# Shaping a minibinder for a CheY-like protein

The target is a CheY-like chemotaxis protein from an unclassified Rhodanobacter.

Target sequence: MMANKPFGQQEDVSPSALVVEDNSLVAETIADGLTAIGYTSVETVGSIKAALDAVNSENIDLAVIETDVRGHSTEPVLNALDAKDVAHVVASSHGCNPLPGHAPYLQKPFGLNQLKSAVDQARHQASIRSWNRLH

Starting binder: SPFTLKHKRDGNQLSPKLRDKDGKLVGFIIDPVGNPTDEEIKEIVDMVFDKYKDQGLSADELTDKIREDLKRYFVDNQ

Predicted complex (target, then binder):
């Protein structure tokens, strides 16, 4: 079986991440965690419009999206991420993930090790999806 | 203790961050459980950190202990 590239290995490009979260402190903390994992460019956005603009106009290697932003579901952002095969993780303030799909799900409260595991899983899922599309 | 606990604050939200002696981020906790006031969160997190900080735990072990104790203070005391 062909192995996935190790996470955090710097071969060709600096990996970039997007955080979709309307609470600036939570967004900063997730971004700090992604930097610690090895993402050298981390952008945070606090609205559905800003998130869609970023997904549609930028190369994003991984996204962490909250389930709601400013009282609005992030499902449109999820759909945009899926359409571009962007690896993504869903974070939730409460009980269960209301968004459709199979993205790794982080139930708050979580820490750095849970974030790292979810990111690894999201990258694995995205690589499988890309492979299936070619075959 | 080989670790320092720092609290970042924005409005009513706290983000406890654990750093090693070189200042590297080695742990954090997103949204402690319950709906406590900022002051309640800080006092409890500081108390729980003091309880475990000198027990020779790894950063991951320490962060997990703090997270689990926070759950007990807010969830189990309802």

Every structure, gain, loss and unchanged result here is computed rather than measured.

## Round 1

What happens on changing the binder's arginine 9 to lysine and phenylalanine 28 to tyrosine? The pair is predicted to be damaging. Both changes, in strands 1 and 3, are conservative, but neither design is placed reliably on the target, so contacts offer no explanation.

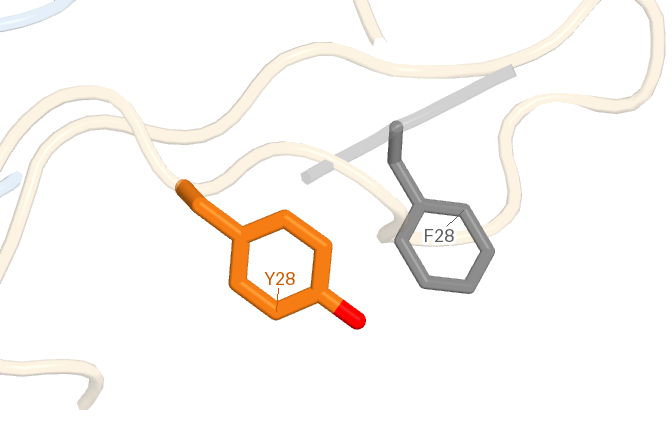
Phenylalanine 28 to tyrosine, with the old binder overlaid on the new pose; close-ups show old side chains gray, new ones orange and any nearby target residues blue. The close-ups each come from a single predicted structure, whose polar contacts are dashed; the discussion ignores those that don't recur across predictions.

## Round 2

How does the starting binder respond to changing valine 26 to proline, aspartate 31 to glutamate and arginine 67 to alanine? The predicted effect is damaging. Proline may disturb strand 3, though without a dependable pose this is conjecture.

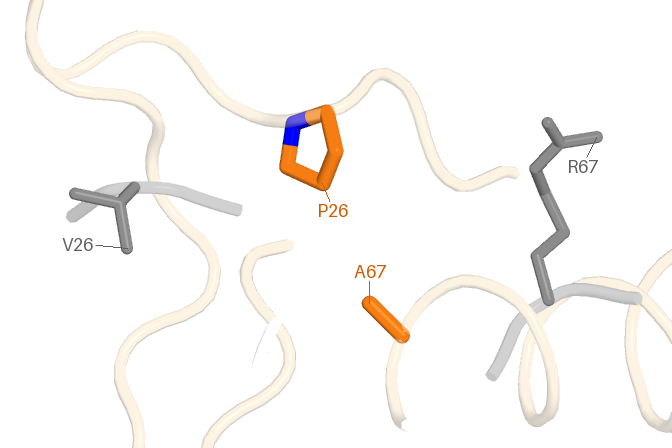
Arginine 67 to alanine and valine 26 to proline, with the old binder overlaid on the new pose.

## Round 3

What about glutamine 13 to methionine in strand 2, with arginine 67 to methionine in helix 2? This is also predicted to be damaging. Two polar side chains become hydrophobic, and the binder's placement remains uncertain.

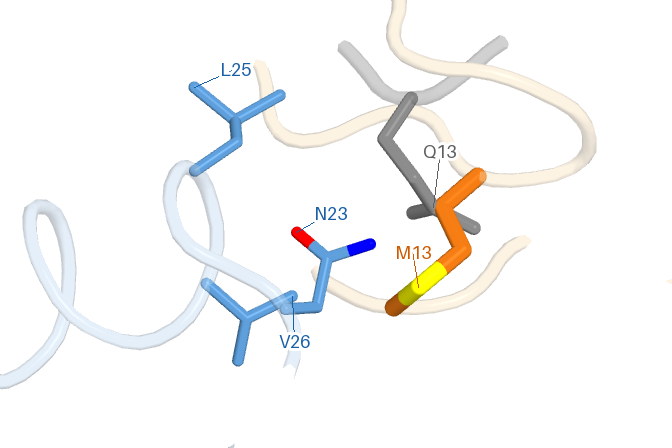
Glutamine 13 to methionine, near target Asn23, Leu25 and Val26.

## Round 4

What follows from changing glycine 27 to asparagine and isoleucine 29 to proline? Together they are predicted to be damaging, again with no trustworthy pose. Proline lacks the backbone hydrogen used in strand pairing, which might weaken strand 3.

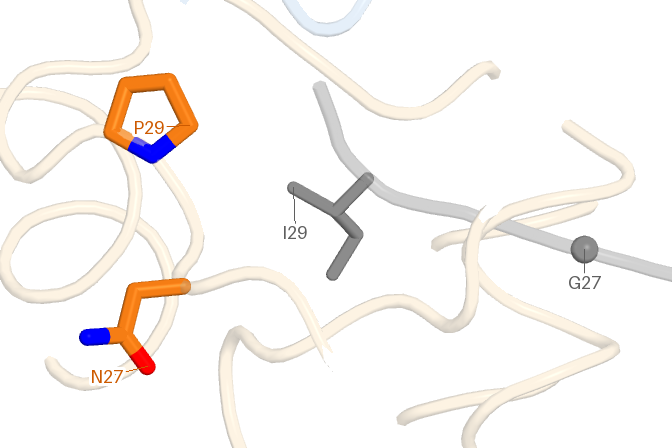
Glycine 27 to asparagine and isoleucine 29 to proline, with the old binder overlaid on the new pose.

## Round 5

How do leucine 14 to alanine, serine 15 to threonine and phenylalanine 28 to glutamate fare? These changes in strands 2 and 3 are predicted to be damaging, with no reliable contacts to say why. The starting binder remains the best design so far.

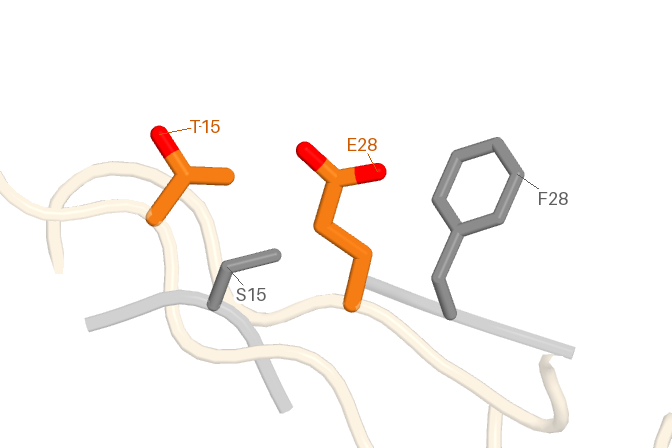
Phenylalanine 28 to glutamate and serine 15 to threonine, with the old binder overlaid on the new pose.

## Round 6

What does changing aspartate 31 to threonine do alone? It is predicted to be strongly advantageous and is carried forward. The binder now has a well-defined pose, although Thr31 only grazes target Lys108 and Pro109. So little contact hardly explains the gain. Threonine, branched near the backbone, favors strands and may help strand 3 line up against the target.

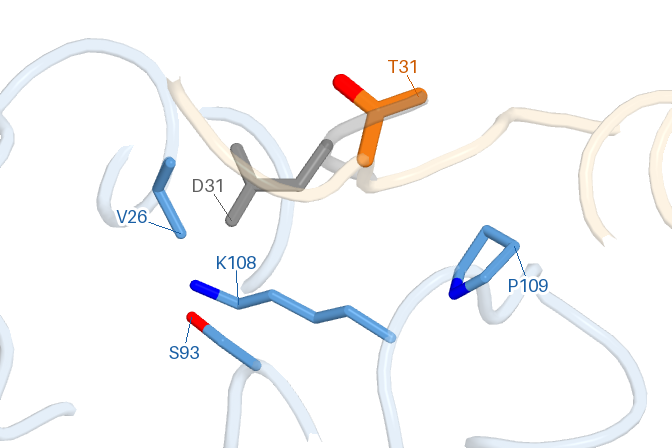
Aspartate 31 to threonine, near target Val26, Ser93, Lys108 and Pro109.

## Round 7

What comes of changing aspartate 10 to leucine, lysine 17 to leucine and isoleucine 30 to methionine, one in each strand? The combination is predicted to be severely damaging and is dropped.

Binder position 10 loses its hydrogen bond to target Ser24, and position 17 its salt bridge to target Asp32; leucine's side chain can form neither. Met30 keeps the backbone hydrogen bond with target Phe110 but no longer touches the target's own Ile30. Binder Gln13 and Ser15 also lose packing. Any of these losses could contribute.

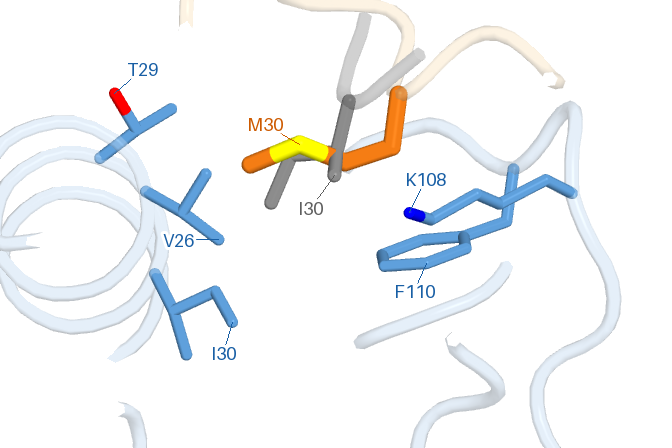
Isoleucine 30 to methionine, among target Val26, Thr29, Ile30, Lys108 and Phe110.

## Round 8

Where do glutamine 13 to methionine, phenylalanine 28 to glutamate and glutamate 68 to alanine lead? They are predicted to be highly advantageous, and all three enter the best design so far.

Gln13 lay against target Leu25 and Val26, whereas the flexible, nonpolar Met13 meets Val26 and Lys108. Binder Glu28 gives up some of the ring's packing and sits near the like-charged target Asp32. However, it hydrogen bonds to the backbone of target Gly33 and pairs backbone to backbone with target Leu112. Position 68, in helix 2, makes no lasting contact either way.

Elsewhere, binder Lys17 gains a salt bridge to the target's Glu28, and binder Asp60 a backbone hydrogen bond to target Asn113. No single change can take the credit.

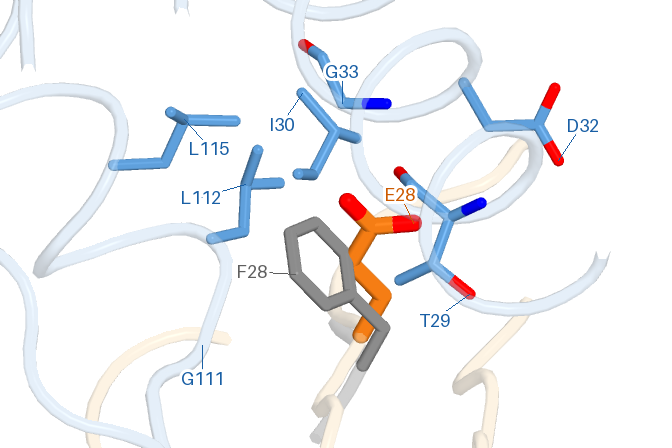
Phenylalanine 28 to glutamate, near target Thr29, Asp32, Gly33, Leu112 and Leu115.

## Round 9

What is the effect of changing aspartate 60 to lysine in helix 2? The charge reversal is predicted to be tolerated, leaving things about level, and is not kept. Both residues rest against target Asn113 and make a backbone hydrogen bond to it, which suggests that charge matters little here.

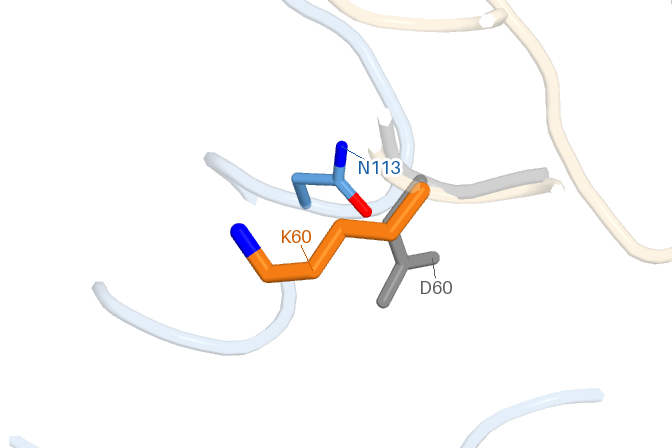
Aspartate 60 to lysine, beside target Asn113.

## Round 10

And aspartate 10 to proline, in strand 1? This is predicted to be very damaging, so aspartate stays. Asp10 hydrogen bonds to target Ser24 and touches target Leu25, while the variant cannot be placed reliably. Proline removes the polar group and may also distort the strand.

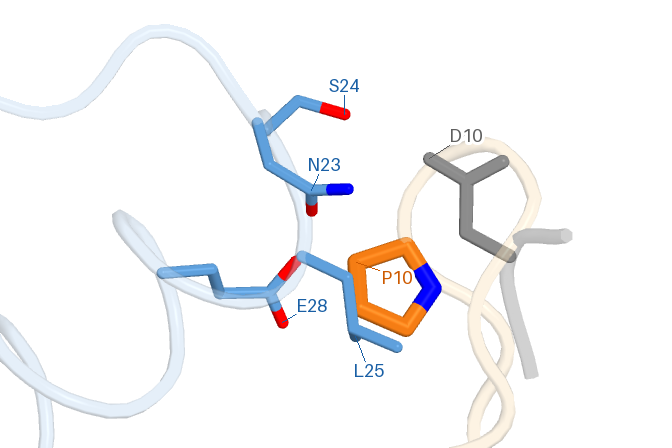
Aspartate 10 to proline, overlaid on the earlier pose near target Asn23, Ser24, Leu25 and Glu28.

## Round 11

How does strand 3 respond to changing isoleucine 30 to tyrosine? The prediction is strongly damaging, and the change is discarded. Isoleucine nestles among target Val26, Thr29, Lys108 and Phe110, pairing its backbone with the last. With tyrosine no dependable pose remains, perhaps because the bulky ring and its hydroxyl do not fit this largely nonpolar patch.

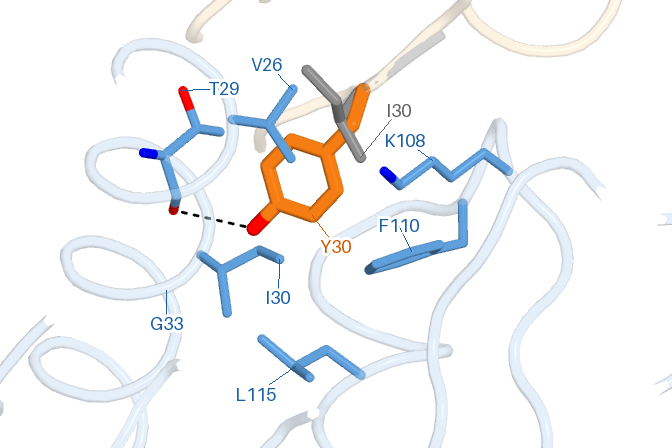
Isoleucine 30 to tyrosine, among target Val26, Thr29, Ile30, Lys108 and Phe110.

## Round 12

What results from aspartate 10 to threonine with lysine 71 to tyrosine? The pair is predicted to be highly damaging and is set aside. Thr10 still touches target Leu25 but lacks the bond to Ser24, while position 71 in helix 2 meets target Pro109 either way. Binder Lys17 also loses its bridge to target Glu28, and helix 2 loses contacts with target Asn113, so the harm may be spread across the interface.

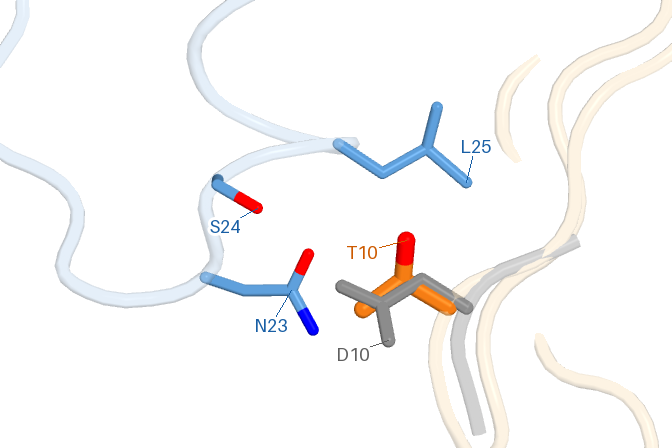
Aspartate 10 to threonine, near target Asn23, Ser24 and Leu25.

## Round 13

What happens with glutamate 28 to phenylalanine and aspartate 60 to glutamate? They are predicted to be severely damaging, leaving the best design so far as it is. The ring touches more target residues, including Phe110 and Leu115, but position 28 loses its hydrogen bonds to target Gly33 and Leu112. Glu60 lacks the backbone bond to target Asn113, and binder Lys17 loses its bridge to target Glu28. Extra packing apparently does not offset these losses.

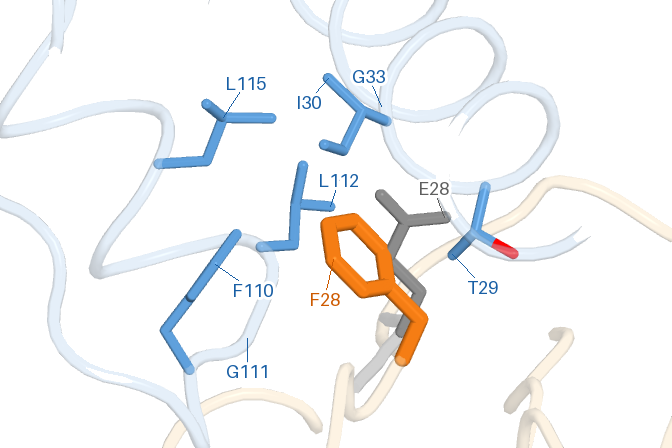
Glutamate 28 to phenylalanine, near target Thr29, Gly33, Phe110, Leu112 and Leu115.

## Round 14

What about glutamate 28 to glycine alone? It is predicted to be very damaging and is not adopted. Glutamate lay against target Thr29 and Leu112, whereas the glycine variant has no clear placement. Glycine offers no side chain for packing, and its flexibility may loosen the backbone pairing.

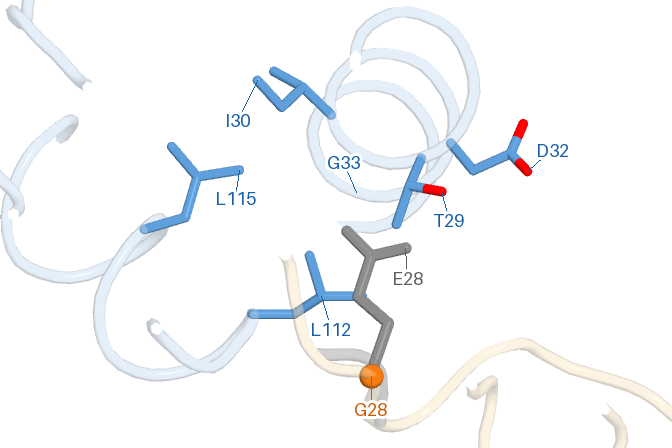
Glutamate 28 to glycine, near target Thr29, Asp32, Gly33 and Leu112.

## Round 15

How do glycine 27 to asparagine and arginine 67 to glutamate fare together? Their predicted effect is strongly damaging, so neither is kept. Asn27 hydrogen bonds to the backbone of target Leu112, which glycine only brushed. Glu67 still meets target Pro109 and Phe110, and trades packing on Gln114 for a hydrogen bond.

The cost may lie nearby: binder Glu28 stops packing against target Leu112, binder Leu25 leaves target Asp32, and binder Lys17 loses its bridge to target Glu28.

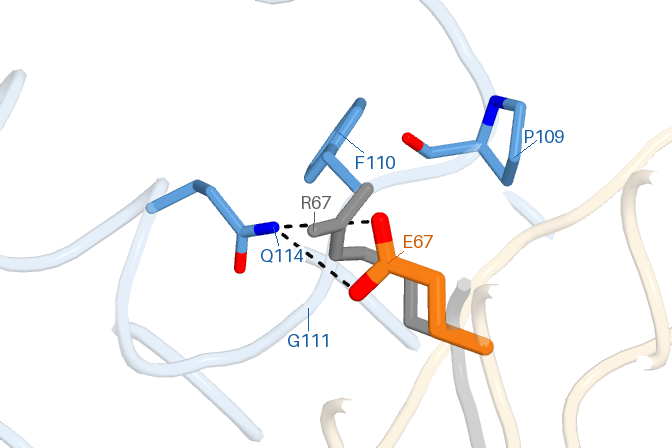
Arginine 67 to glutamate, near target Pro109, Phe110, Gly111 and Gln114.

## Round 16

What follows from proline 16 to alanine with glutamate 28 to phenylalanine? The pair is predicted to be advantageous, and both are kept.

Phe28 covers target Thr29, Gly33, Phe110, Gly111, Leu112 and Leu115 as in round 13, but now retains the backbone pairing with Leu112. It also removes a negative charge beside target Asp32. Binder Ile30 regains contact with target Ile30, although binder Lys8 loses a salt bridge to target Glu28 and binder Asp10 its bond to target Ser24.

Position 16 has no stable target contact before or after. Removing proline from strand 2 may let the sheet accommodate the ring, but that change is never tested alone.

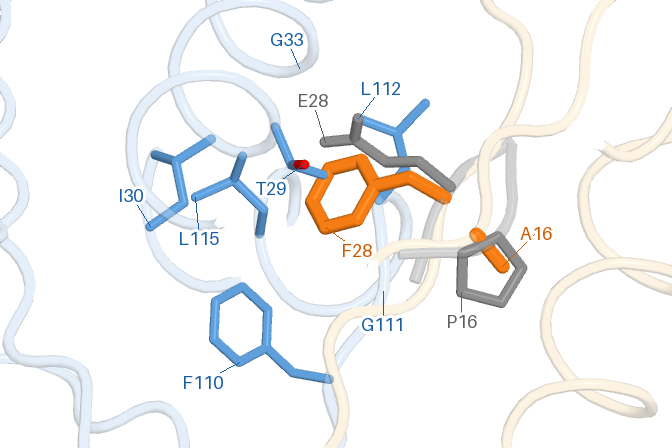
Glutamate 28 to phenylalanine and proline 16 to alanine, with target Thr29, Gly33, Phe110, Leu112 and Leu115.

## What the predictions favor

The best design overall comes from round 16 and is predicted to be far better than the start. It differs by Met13, Ala16, Thr31 and Ala68.

Final binder: SPFTLKHKRDGNMLSAKLRDKDGKLVGFIITPVGNPTDEEIKEIVDMVFDKYKDQGLSADELTDKIRADLKRYFVDNQ

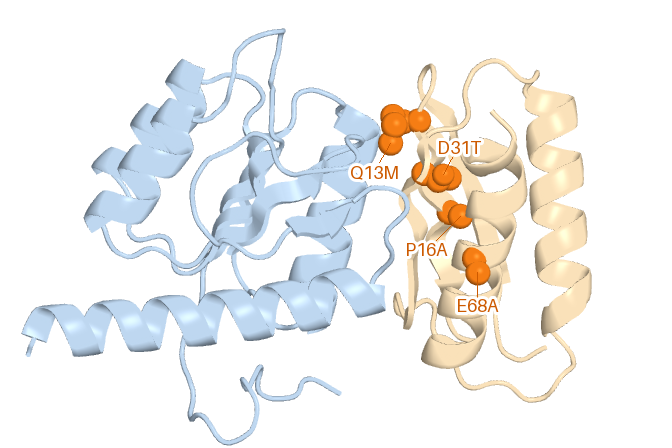
The final complex, with the target pale blue, the binder pale orange and side chains that differ from the start as orange spheres.

The predictions favor a binder whose strand 3 pairs its backbone with target Phe110 and Leu112. That strand does best with isoleucine at 30, threonine at 31 and a substantial side chain at 28. Glutamate serves there, as does phenylalanine when the pairing survives.

Around this core, the favored design has nonpolar Met13 against target Val26, positive Lys17 bridging target Glu28 and Asp32, and Asp10 beside target Leu25. In helix 2, polar Asp64 and Arg67 supply hydrogen bonds around target Asn113 and Gln114, while position 60 accepts either aspartate or lysine.

The predictions disfavor proline at 10, glycine at 28 and tyrosine at 30. They also caution against combinations that add a local contact while sacrificing backbone pairing or the salt bridges of Lys17.